Designing a minibinder for a Weissella DUF2969 protein

An exposed strand edge needs hydrogen-bond partners, a greasy patch needs shelter from water, and acidic side chains need either water or polar company. This site on the DUF2969 domain-containing protein from Weissella presents all three, and an 85-residue minibinder has to accommodate them together.

Target sequence: MAARKNKAIDVEINDLGHQVSEVKINKNVLGQIDESASPIKVQMGANRKQMVHTFDEGVEVLIAEYNLHH

Starting binder: SNLYLNLKAFKYTAYTLILMQRTVMHFLRRARDPEDKRGLRNNLRQVLSKIEDYFKKNGFKEDDPLDRRLLRVKKEIKEYLAKNQ

At the start, the binder's first strand pairs with the target's backbone from Lys7 to Ile13, while its first helix lies across target Ile9, Ile13, Phe55 and Ile63. All structures and binding outcomes here are computed predictions, not measurements. Each candidate makes one or more swaps in the binder, starting from the running best.

1. Once p.Tyr15Arg is made, the predicted interaction with the target is greatly strengthened. In the first helix, tyrosine touches target Asp15 and Ser21 and hydrogen-bonds to Glu35; arginine touches Gln19 and Ser21 and forms a salt bridge with Glu35. The gain may come from charge pairing, or from removing a bulky ring from a polar patch. This becomes the running best.

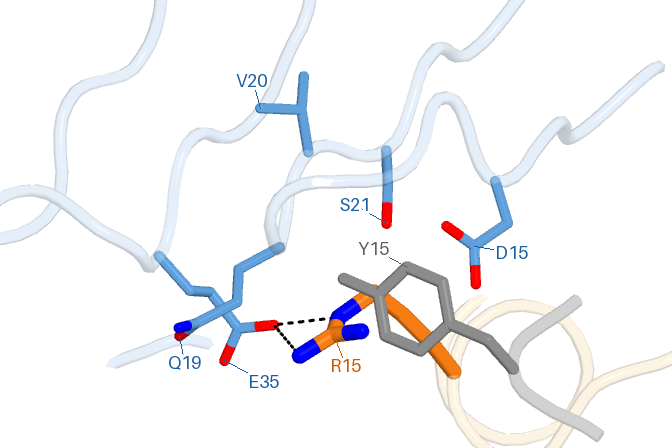
The p.Tyr15Arg swap, with the old side chain gray, the new one orange, and target Asp15, Gln19, Ser21 and Glu35 blue. The close-ups each come from a single predicted structure, whose polar contacts are dashed; a bond that most other predictions lack is treated as absent in the text.

2. Introduce p.Arg29Asn and what you get is no real shift in predicted binding. The first helix loses a salt bridge to target Glu60, and asparagine finds no lasting partner. That bridge appears dispensable, but the swap is not kept.

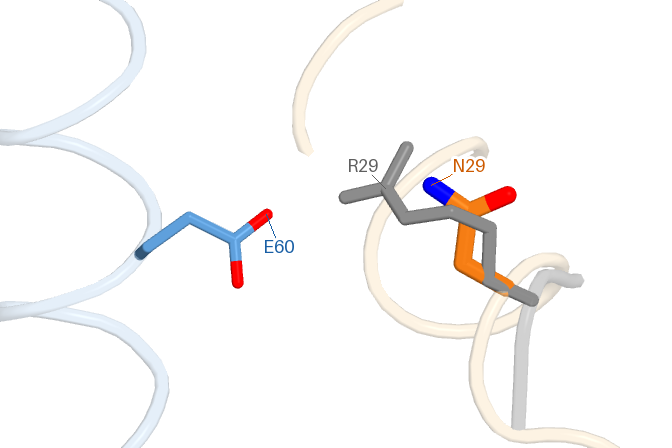
The p.Arg29Asn swap beside target Glu60.

3. Introducing p.Arg15Ser and p.His26Ser leaves the binder's predicted affinity about the same. Binder Ser15 gives up the bridge to target Glu35 and only grazes Asp15. Binder Ser26 retains histidine's contacts with target Glu60 and Ile63, but not Asn67. Arginine may therefore be optional at position 15, although the swaps could offset each other. Neither is kept.

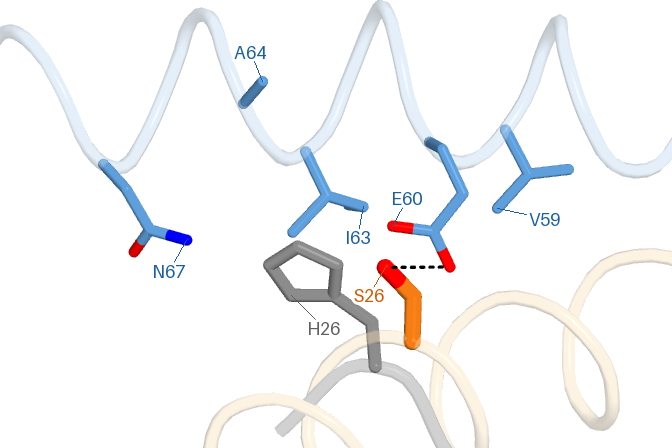
The p.His26Ser swap with target Glu60, Ile63 and Asn67.

4. Once p.Leu5Phe is made, the modelled interaction is undermined. Both side chains rest against target Ile9 and Val11 from the binder's first strand, so the contacts alone do not explain the loss. Perhaps the rigid ring fits less comfortably. Leucine stays.

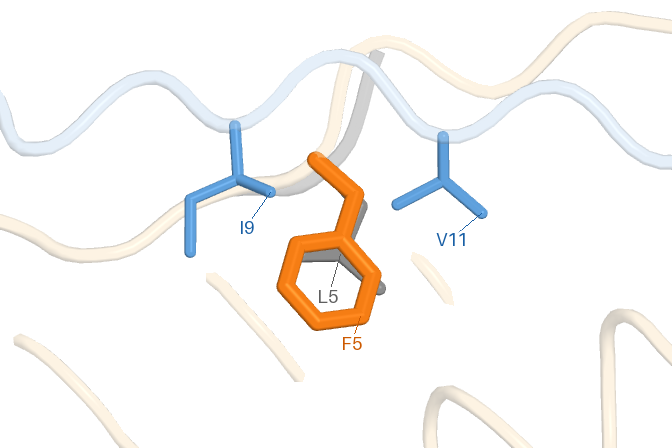
The p.Leu5Phe swap against target Ile9 and Val11.

5. Introduce p.Ser1Asn with p.Arg30Lys and you get a decline in predicted binding. The binder's tip loses a faint touch on target Lys5, and its first helix loses a salt bridge to target Glu60. Lysine's shorter reach is a plausible cause, but neither swap is tested alone. Both are dropped.

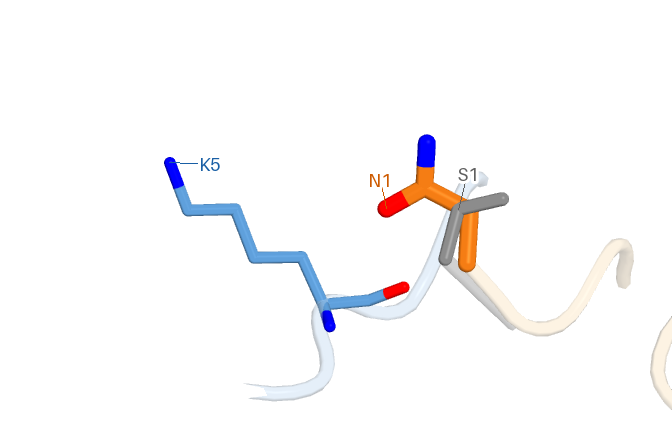
The p.Ser1Asn swap near target Lys5.

6. Introducing p.Ile18Tyr into the binder decreases its computed affinity. This first-helix position meets target Phe55 before and after, leaving no clear explanation, though a larger ring with a polar tip may be harder to seat there. Isoleucine stays.

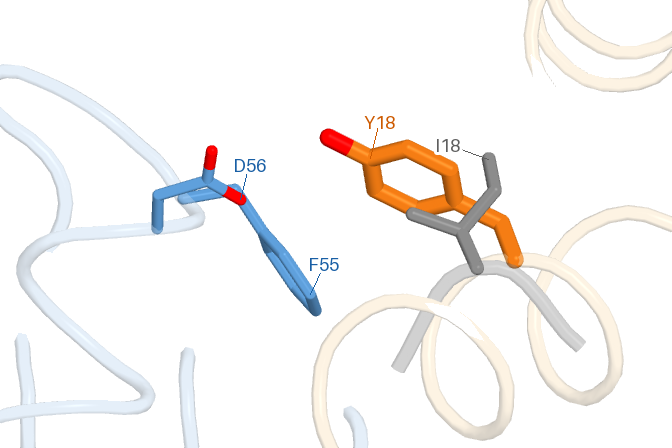
The p.Ile18Tyr swap with target Phe55 and Asp56.

7. With p.Phe27Arg in place, the predicted interaction is weakened. Phenylalanine reaches from the first helix to target Ile9 and Tyr66, whereas arginine pairs with Glu60, and the binder shifts position. The helix gains contacts, but binder Asn2 and Leu3 lose contacts with target Lys7, as does binder Leu5 with target Ile9. The ring, which is retained, probably helps hold the binder in place.

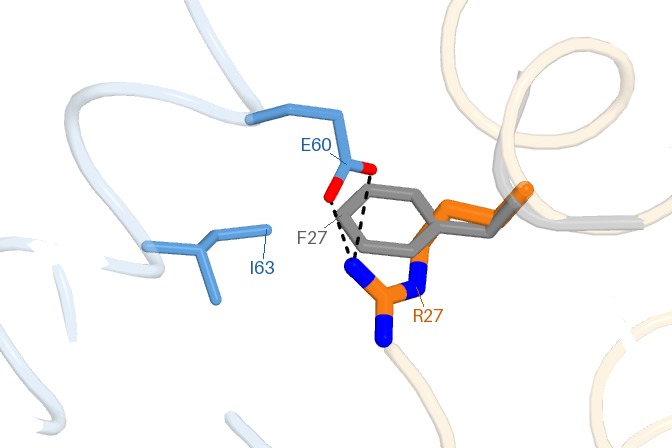
The p.Phe27Arg swap near target Glu60 and Ile63, with the old binder overlaid on the new pose.

8. Introduce p.Leu19Thr and p.Phe27Tyr together and expected binding hardly moves. Threonine, in the first helix, keeps leucine's contacts with target Ile13 and Phe55 but loses Val23 and Val59. Tyrosine still covers target Ile9 and meets Ile63 instead of Tyr66. A smaller residue and a similar ring seem tolerable as a pair, and the running best stands.

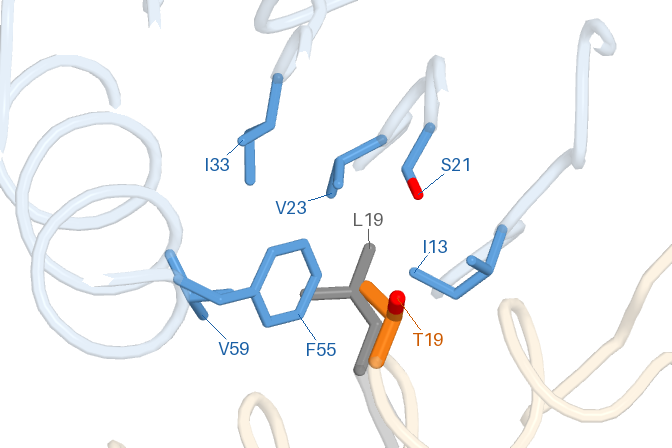
The p.Leu19Thr swap among target Ile13, Val23, Phe55 and Val59.

9. Introducing p.Phe10Lys into the binder increases its predicted affinity. This loop residue keeps its backbone hydrogen bond to target Asn14 and now also nestles against that residue. A flexible, positive side chain may suit this polar, acidic stretch better than an oily ring. The swap carries forward.

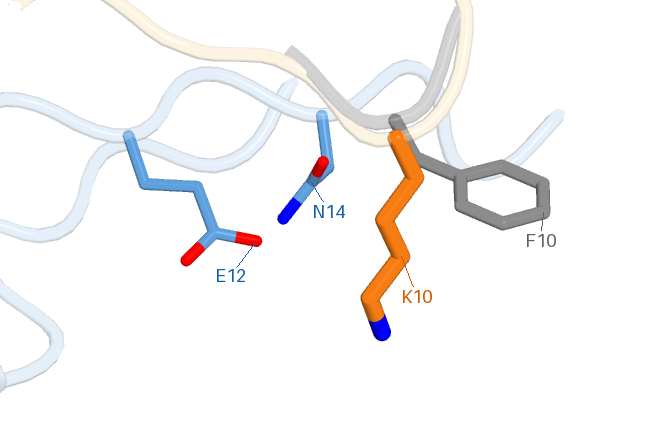
The p.Phe10Lys swap beside target Glu12 and Asn14.

10. Once p.Arg22Ala is made, the computed interaction is undermined. From the first helix, arginine lies along target Phe55, Asp56 and Val59 and forms a salt bridge with Asp56; alanine reaches only Val59. Binder Arg15 also loses touch with target Asp15. In this candidate, those losses apparently go uncompensated, and the running best is unchanged.

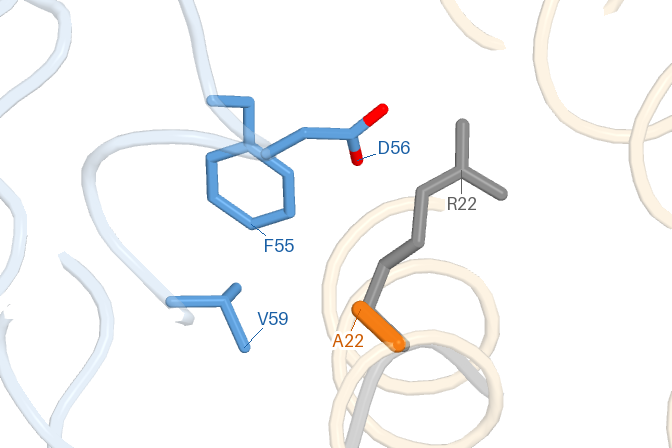
The p.Arg22Ala swap with target Phe55, Asp56 and Val59.

11. Introduce p.His26Ala and what you get is essentially no shift in modelled binding. Alanine gives up histidine's hydrogen bond and packing with target Glu60 but still meets Ile63, which binder Arg30 now touches too. These changes may roughly balance, and the candidate is set aside.

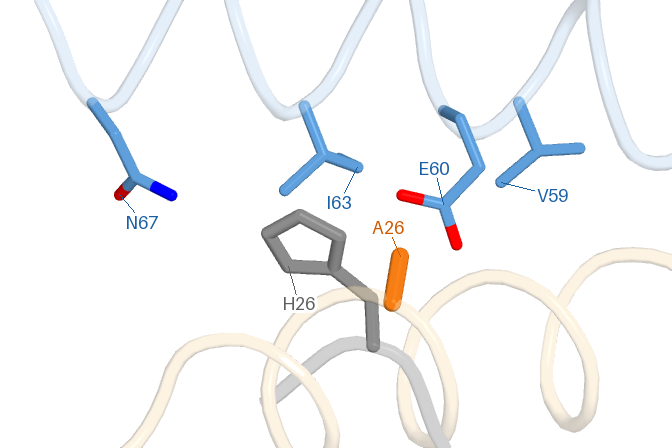
The p.His26Ala swap with target Glu60, Ile63 and Asn67.

12. Introducing p.Arg69Val sharply decreases the binder's predicted affinity. Arginine extends from the third helix to form a salt bridge with target Glu35, while valine makes no stable contact. Binder Arg15 also trades target Asp15 for Phe55. Losing the charge pair is the likeliest cause, and arginine stays.

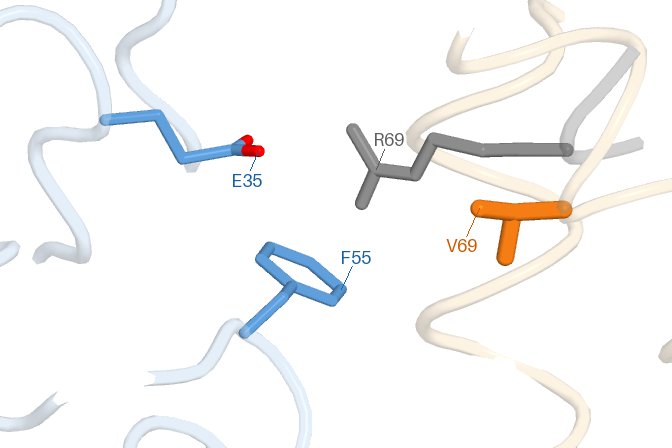
The p.Arg69Val swap with target Glu35 and Phe55.

13. Once p.Arg22Ala and p.His26Ala are made together, the predicted interaction is strengthened. Their polar bonds to target Asp56 and Glu60 disappear, leaving the first alanine against Phe55 and Val59 and the second against Ile63. Binder Phe27 gains target Ile25, while binder Lys10 and Thr13 let go of target Asn14 and Asp15. Alone, one swap is unfavorable and the other neutral, so perhaps the helix settles better only when both neighboring turns are trimmed. The pair carries forward.

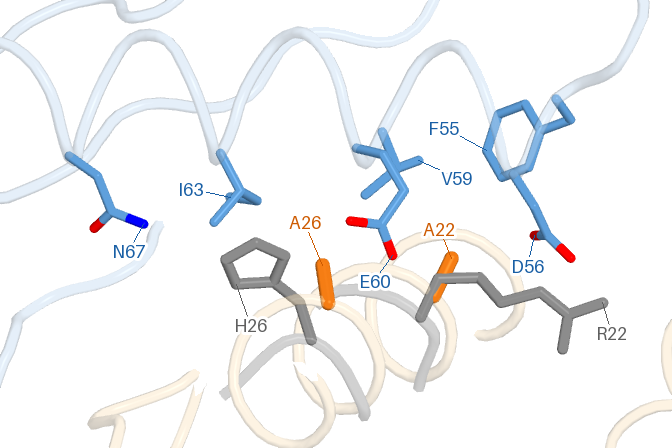
The p.Arg22Ala and p.His26Ala swaps facing target Phe55, Asp56, Val59, Glu60 and Ile63.

14. Introduce p.Thr16Phe and you get a steep decline in predicted binding. Threonine, early in the first helix, touches target Ile13 and Asp15; phenylalanine keeps only Ile13. New hydrogen bonds from binder Asn2 and Arg15 do not make up the difference. The ring may be too bulky here, and threonine stays.

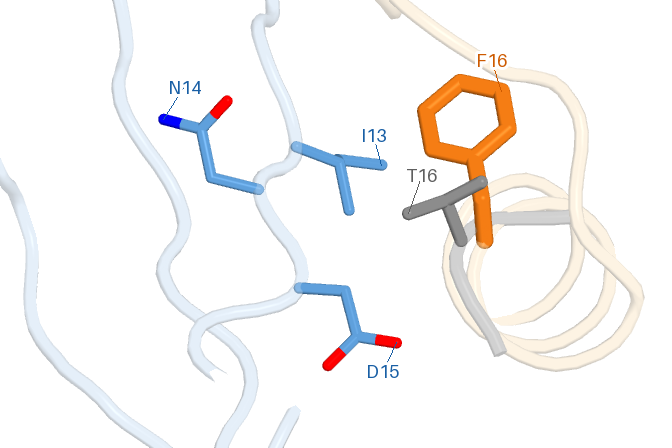
The p.Thr16Phe swap beside target Ile13, Asn14 and Asp15.

15. Introducing p.Leu3Ile leaves the binder's expected affinity about where it is. Leucine in the first strand rests on target Lys7 and Ile9, which isoleucine only brushes. Close packing here seems to matter little, and the swap is not kept.

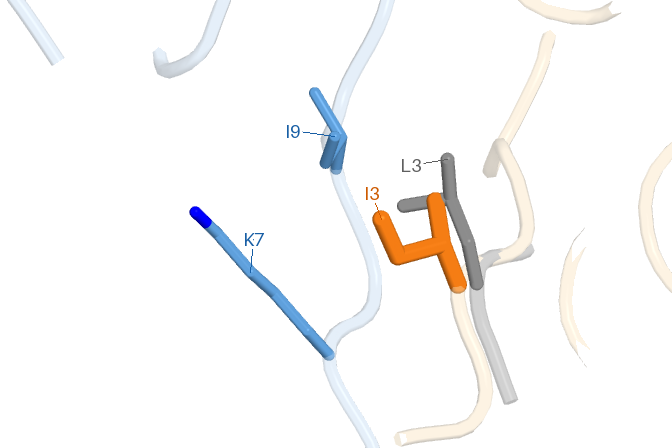
The p.Leu3Ile swap near target Lys7 and Ile9.

16. Once p.Leu19Gly is made, the modelled interaction is strengthened. Leucine's packing against target Ile13, Val23 and Phe55 dwindles to glancing contact with Ile13 and Phe55, but binder Lys10 and Thr13 regain their hydrogen bonds to target Asn14 and Asp15. Glycine usually costs a helix stability, yet here the freed space may let the nearby loop engage. The swap is kept.

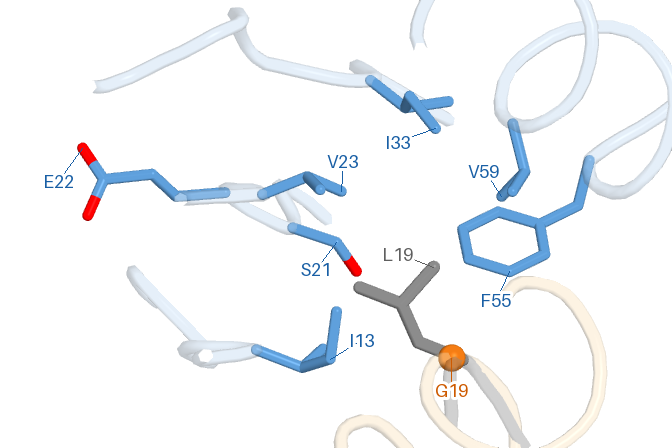
The p.Leu19Gly swap among target Ile13, Val23, Phe55 and Val59.

The best design overall is candidate 16, which carries p.Phe10Lys, p.Tyr15Arg, p.Leu19Gly, p.Arg22Ala and p.His26Ala. It is predicted to bind far better than the start, with a confidently modelled interface.

Final binder: SNLYLNLKAKKYTARTLIGMQATVMAFLRRARDPEDKRGLRNNLRQVLSKIEDYFKKNGFKEDDPLDRRLLRVKKEIKEYLAKNQ

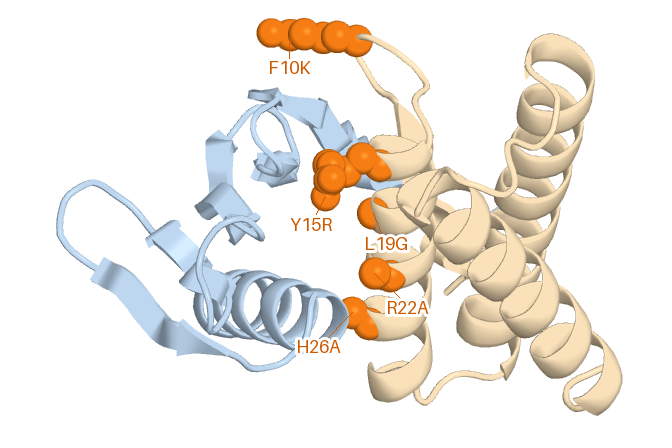
The whole final complex, with the target pale blue, the binder pale orange, and side chains that differ from the start as orange spheres.

The predictions favor a binder whose residues 2, 4, 6 and 8 pair through their backbones with the target's strand edge. Beside that seam they favor well-sized hydrophobic groups: binder Leu5 on target Ile9 and Val11, binder Ile18 on target Phe55, and an aromatic ring at binder position 27 over target Ile9. Around the rim they favor positive charge, especially binder Arg69 at target Glu35 and probably binder Arg30 at target Glu60. Lysine at binder position 10 and arginine at 15 beat the original rings, though the latter's salt bridge may not be essential.

Along the binder's first helix, the predictions favor small residues: threonine at 16, alanines at 22 and 26 as a pair, and, with those in place, glycine at 19. They argue against aromatic rings at 5, 16 or 18, arginine at 27, trimming position 22 alone, and giving up the arginine at 69.